Q: The target is the antitermination protein NusG from Eggerthellaceae: MHAPVARFVVQVVPSREDAAARRVAALGGDAVQACFPLRRQMLRKKAGAWSYALEPLFPGYLFLASDDPEAVDQALRRSTQPDLVLGADGRLATLSDAEAALVRALADAEGVVRSSRGRIVEGDLVVESGPLVGLERLVRRVDRHHRAAWLDPSCAAEVLLGVDPSRVAASVLPAASHGIKVGLEVVSKS

The starting design is a 63-residue minibinder: MTVEEAIAALWEMPLLELMAAYHEAYQDADSEDPEFQEYYKAVTERKTERLIEAGEENRGLYR

In silico complex, binder last:
């Protein structure tokens, strides 16, 4: 029993993601199998203490699963309250297979990308808990001071789907380029 | 890396990467660095463009 795959993205008013998700679900009815924002669990230092915080992973976006995306699109177009759903008149943007697989691999049932925990073993990152277990190859950069990892979605097809890398255009991204920031705590090196 | 190289890299990014790049740039949207503002404008425009492209790809799925 697995959650449906979220293959579509809907742009909505930032900070109003939960209200927009309920609106989309109400408008789409049975055609909406799931509609949720993604959040990331990050370790944050406040007043000298570390604690977990949930923050938007992609502010202003909802991830939507549907077997009938045309019905959802039509329902959104007919809405008389378009101020929660934004973006171009296309409404539903499609994720690639690799992108959809990445979302499924990272997010829990509540749409949260939990902070992972790992350590450095002989120069290599080894993730011991959290969504990045077994996905170390996606990690472009680790920021130990901010308890974060930056993921490279350009290699997601190979890492998650086993697609031959010669069939996927190589990213020319600079080493300082972005990526998807998620939580990662690197503990002692023993 | 130069601002020109960073902007050029945006053209190779899939939608999720552009969305992430925009979010990270947004954290510094009030920067006074003109090269950063050039990058910020570029990532904003490219993200919007990619969303439109991804939406147009959907029309083929309906057929």
């Amino acid at each position: 029993m697995h959650a449906p795959v979220a293959r579509f993205v809907v742009q909505v008013v930032p900070s109003r993601e939960d209200a927009a998700a309920r609106r989309v679900a109400a408008l789409g009815g049975d055609a909406v199998q799931a509609c949720f924002p993604l959040r990331r669990q990050m370790l944050r230092k406040k007043a000298g203490a570390w604690s977990y915080a949930l923050e938007p992973l992609f502010p202003g976006y909802l991830f939507l699963a549907s077997d009938d995306p045309e019905a959802v699109d039509q329902a959104l177009r007919r809405s008389t309250q378009p101020d929660l759903v934004l973006g171009a008149d296309g409404r539903l943007a499609t994720l690639s297979d690799a992108e959809a697989a990445l979302v499924r691999a990272l997010a829990d049932a509540e749409g949260v990308v939990r902070s992972s925990r790992g350590r450095i073993v002989e120069g290599d990152l080894v993730v011991e808990s959290g969504p990045l277990v077994g996905l170390e190859r996606l990690v472009r950069r680790v920021d130990r001071h901010h308890r974060a990892a930056w993921l490279d979605p350009s290699c997601a097809a190979e890492v998650l789907l086993g697609v031959d890398p010669s069939r996927v255009a190589a990213s020319v991204l600079p080493a300082a380029s972005h990526g998807i920031k998620v939580g990662l705590e690197v503990v002692s090196k023993s | 890396m130069t601002v020109e190289e960073a902007i050029a890299a945006l053209w190779e990014m899939p939608l999720l990467e552009l969305m992430a790049a925009y979010h990270e740039a947004y954290q510094d949207a009030d920067s006074e660095d003109p090269e950063f503002q050039e990058y910020y404008k570029a990532v904003t425009e490219r993200k919007t463009e990619r969303l439109i492209e991804a939406g147009e790809e959907n029309r083929g799925l309906y057929r």

Where do they meet?

A: The binder's second helix lies against target Phe58, Pro59, Tyr61, Phe63 and Ile180, with its first turn at target Glu99. Its third helix runs past target Tyr61, Ala93 and Thr94. Every structure and outcome here is computed, and no affinity is measured.

Q: What does Glu56Arg, in the binder's third helix, do?

A: It ranks about level with the starting design, which remains the parent, the best design so far. Glu56 has no steady partner, whereas arginine forms a salt bridge with target Asp89. Losses elsewhere, including binder Asn58's hydrogen bond to the target Leu92 backbone, may cancel that gain.

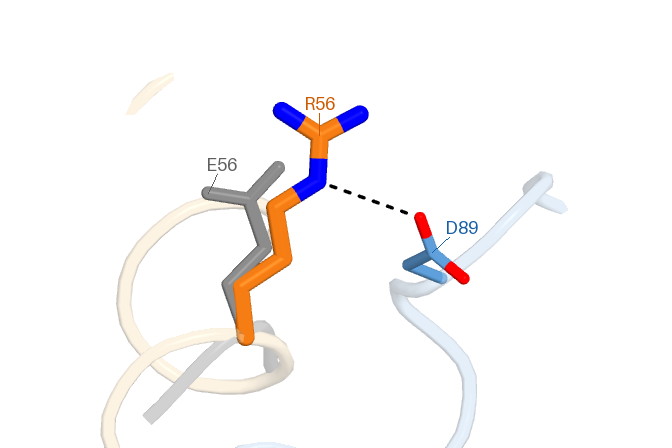
Glu56Arg beside target Asp89, with the old side chain gray, the new one orange and the target blue. Only one of the repeated predictions is pictured each time, with dashes for its possible hydrogen bonds; a bond that most other predictions lack is treated as absent in the text.

Q: And Met13Val, in the loop before the second helix?

A: It is computed to be strongly unfavorable. Met13 has no lasting contact with the target, yet the variant cannot be placed reliably. Contacts don't explain this; perhaps the branched valine distorts the loop.

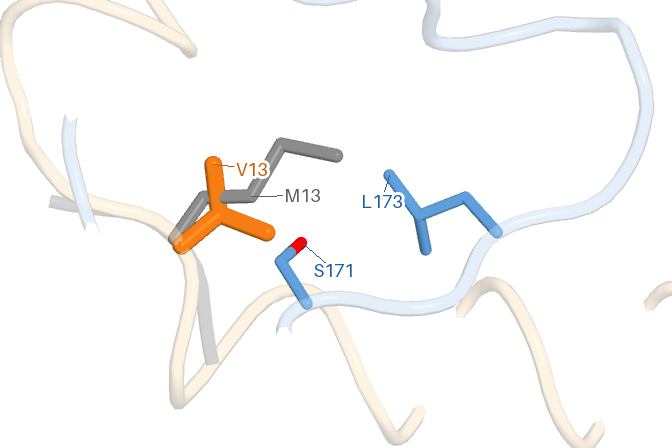
Met13Val, with target Ser171 and Leu173.

Q: How does His23Lys fare, in the second helix?

A: It is predicted to weaken binding. Histidine rests against target Pro59. Lysine keeps that contact and adds hydrogen bonds to the backbone of target Pro56 and Leu57, but brings a positive charge near target Arg40. Repulsion may outweigh the new bonds.

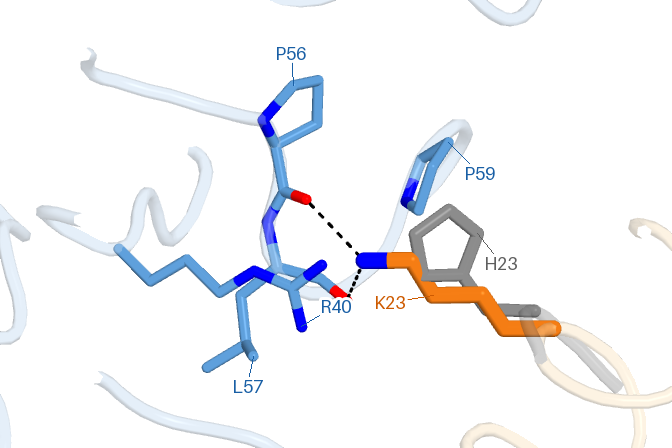
His23Lys, with target Arg40, Pro56, Leu57 and Pro59.

Q: What about Leu51Tyr, in the third helix?

A: This variant ranks better and becomes the parent. Leucine touches only Tyr61 on the target. Tyrosine also reaches target Val9, Gln11 and Ala93, and hydrogen bonds to the backbone of Gln11 and Arg91. A ring tipped with a hydroxyl seems to suit a patch offering both nonpolar surface and backbone partners.

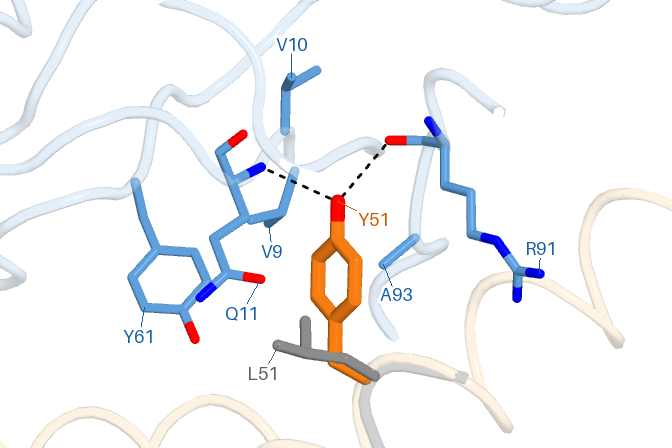
Leu51Tyr, with target Val9, Gln11, Tyr61, Arg91 and Ala93.

Q: And Glu35Asp, earlier in that helix?

A: The ranking is essentially unchanged, so the parent stays. Neither side chain engages the target steadily, and shortening it preserves the charge.

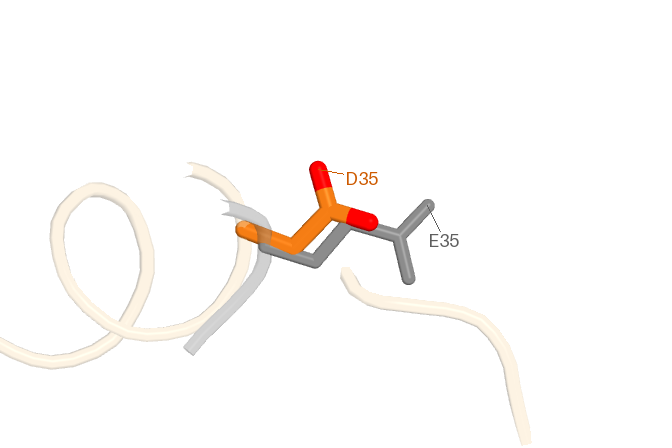
Glu35Asp, with no target residue near enough to draw.

Q: What happens with Tyr51Phe?

A: It is predicted to destabilize the complex. Phenylalanine covers much the same patch but lacks the hydrogen bonds to the target Gln11 and Arg91 backbone, suggesting that the hydroxyl matters. Binder Glu24 also loses its contacts with target Arg40 and Trp150.

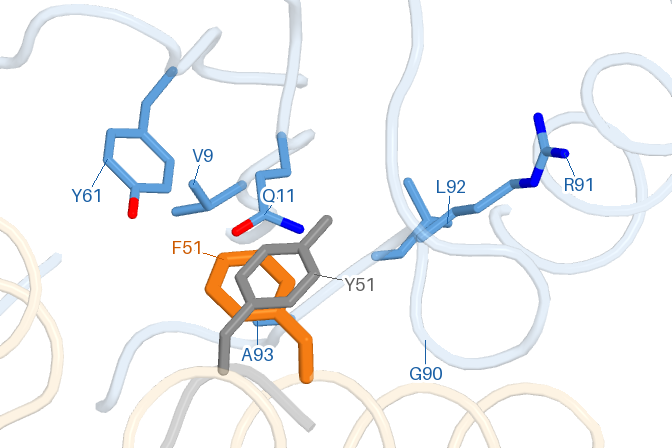
Tyr51Phe, with target Val9, Gln11, Tyr61 and Gly90 through Ala93.

Q: How about Ala20Ile, in the second helix?

A: That ranks far worse. Alanine sits against target Ile180. Isoleucine additionally reaches target Phe58, Pro153 and Gly179, but the binder shifts: its Leu15 loses a backbone hydrogen bond to target Glu99, and its Leu16 leaves target Phe63. There is probably too little room for the larger side chain.

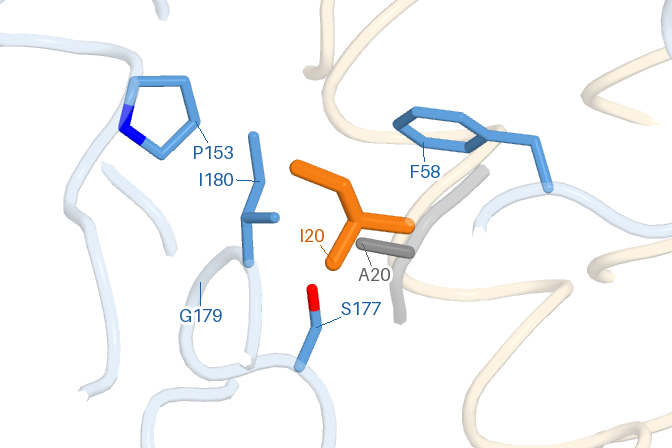
Ala20Ile, with target Phe58, Pro153, Gly179 and Ile180.

Q: Back at binder position 23, what does His23Phe do?

A: The substitution is computed to be unfavorable. Both rings touch target Pro59, but in the current parent histidine also hydrogen bonds to the target Leu57 backbone, which phenylalanine cannot do. Together with the lysine result, this suggests a preference for hydrogen bonding without a full positive charge.

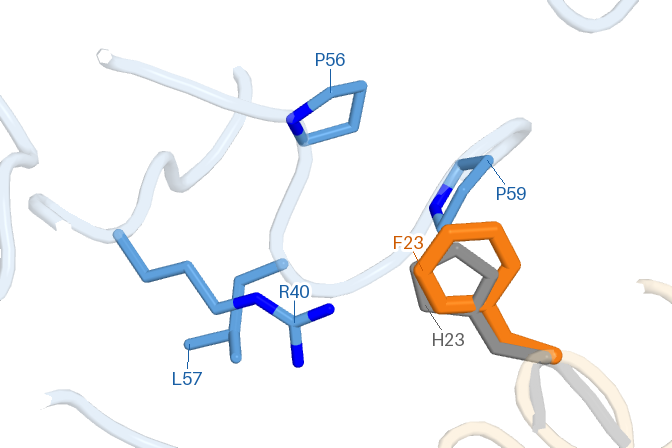
His23Phe, with target Arg40, Pro56, Leu57 and Pro59.

Q: And Lys47Thr, in the third helix?

A: It comes out neutral and is not carried forward. Threonine keeps lysine's packing against target Tyr61 but drops the hydrogen bond to it. A new bond from binder Thr48 to target Gln11 may compensate.

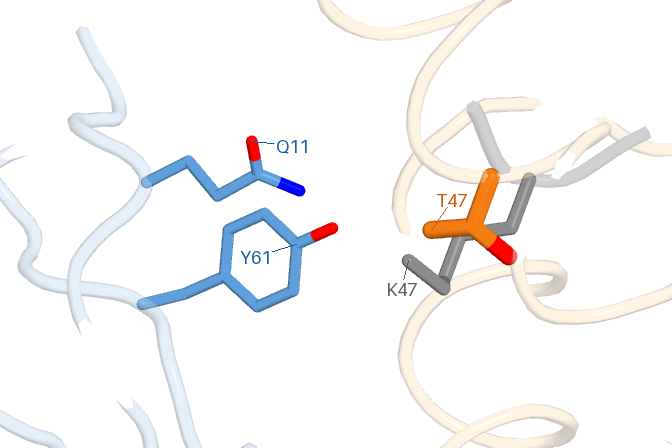
Lys47Thr, with target Gln11 and Tyr61.

Q: What does Tyr51Asp give?

A: It is predicted to weaken binding greatly. Tyrosine's packing and hydrogen bonds give way to a complex with no dependable arrangement. Aspartate is probably too short to span the patch, and its charge costly to bury near target Val9 and Tyr61.

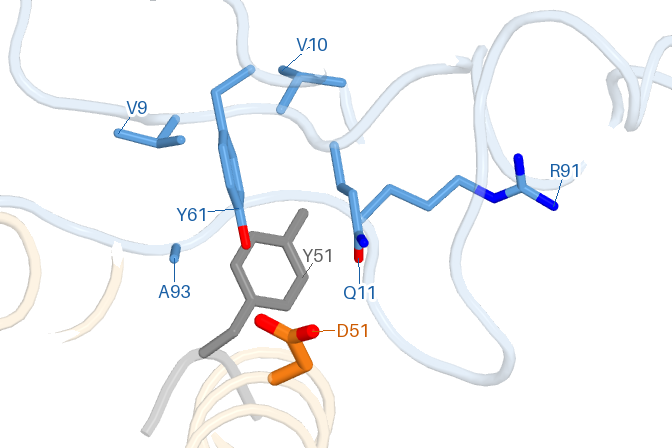
Tyr51Asp, with target Val9, Gln11, Tyr61, Arg91 and Ala93.

Q: How does Pro14Val fare, just before the second helix?

A: It ranks far below the parent. Proline lies against target Glu99, while with valine the binder's placement is uncertain. The loop may lose a shape that presents the start of the helix to that glutamate.

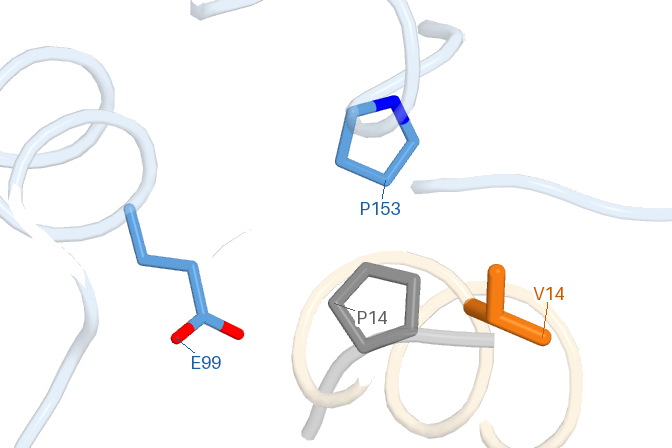
Pro14Val laid onto the parent's pose, with target Glu99 and Pro153.

Q: And Leu16Glu, in that helix's first turn?

A: A large destabilization is predicted. Leucine nestles among target Phe58, Phe63 and Leu95, and its backbone hydrogen bonds to target Glu99. Glutamate holds no steady contact, and the binder adopts a different pose, presumably because this hydrophobic pocket accommodates a charge poorly.

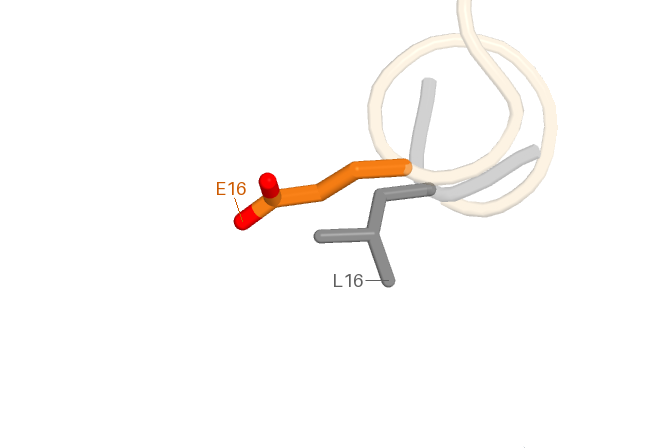
Leu16Glu, with the old binder laid onto the new pose and no target residue near enough to draw.

Q: What about Pro14Asp?

A: It is computed to be favorable, and joins Tyr51 in the new parent. Like proline, aspartate touches target Glu99, but now two negative charges sit close, and binder Glu24 loses its salt bridge to target Arg40. The contacts therefore don't explain the gain. Aspartate often caps the start of a helix, so it may organize this junction in a way valine cannot.

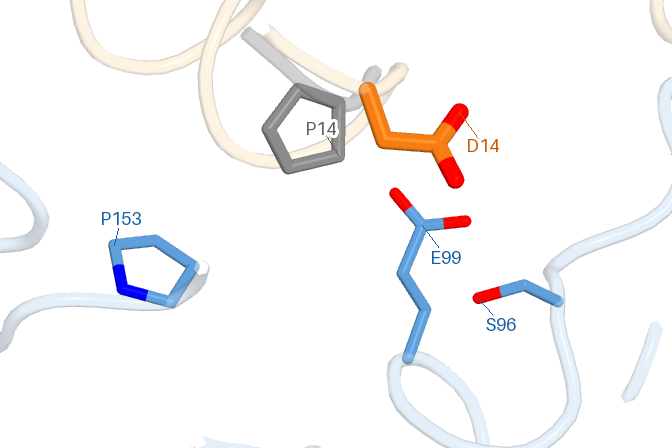
Pro14Asp, with target Ser96, Glu99 and Pro153.

Q: What does Leu10Phe do, in the first helix?

A: The variant ranks worse. Leucine has no regular target partner, whereas phenylalanine reaches target Ala176, as binder Met13 and Tyr39 now do. Added contacts don't account for a decline; the ring might disturb the binder's own packing.

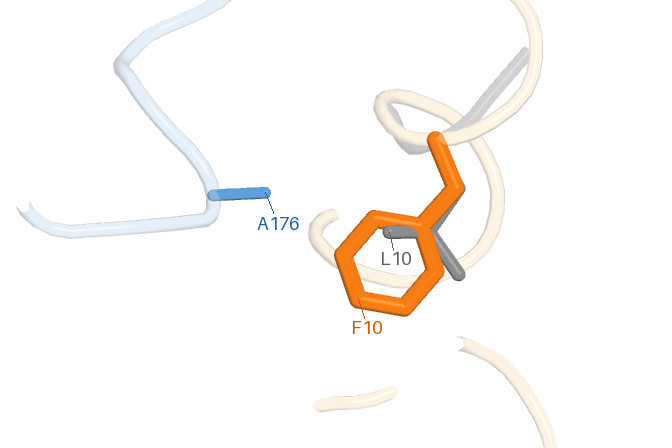
Leu10Phe, with target Ala176.

Q: And Asn58Ala, late in the third helix?

A: It is predicted to strengthen binding and is kept. Asparagine touches target Phe8 and hydrogen bonds to target Thr94 and the Leu92 backbone. Alanine gives up those bonds and fits against Phe8, Ala93 and Thr94. A snug fit and alanine's preference for helices may more than repay the loss.

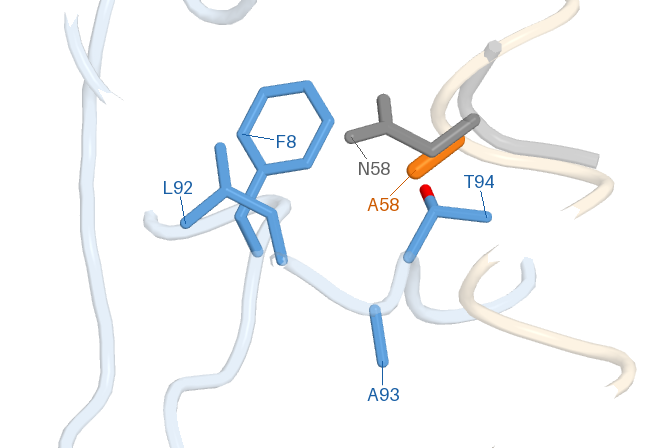
Asn58Ala, with target Phe8, Leu92, Ala93 and Thr94.

Q: Which design is best overall?

A: The one carrying Pro14Asp, Leu51Tyr and Asn58Ala ranks far better than the start, and its interface is predicted with confidence. Its sequence is: MTVEEAIAALWEMDLLELMAAYHEAYQDADSEDPEFQEYYKAVTERKTERYIEAGEEARGLYR

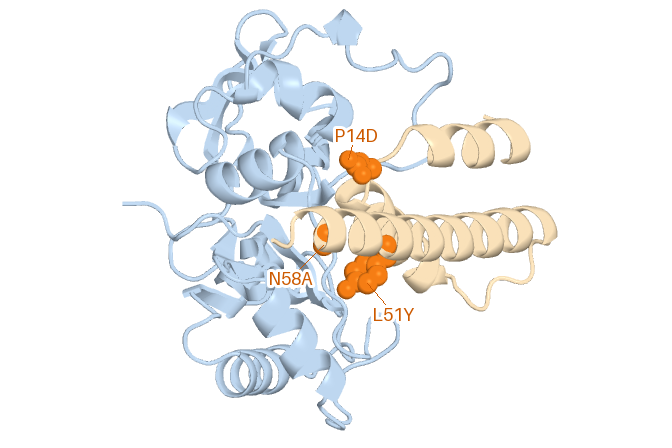
The final complex, with the target pale blue, the binder pale orange and the substituted side chains as orange spheres.

Q: What does this target want from a binder?

A: The predictions favor two anchors: hydrophobic Leu16 among target Phe58, Phe63 and Leu95, and Tyr51, whose ring meets target Tyr61 while its hydroxyl can bond to the target backbone. They favor small side chains at binder positions 20 and 58, and histidine over lysine or phenylalanine at 23. Met13 and Asp14 are the preferred lead into the second helix, whose backbone bonds to target Glu99.

They disfavor acidic residues at either anchor, valine at 13 or 14, and extra bulk at 10 or 20. Additional contacts alone do not ensure stronger predicted binding, especially when they displace existing ones.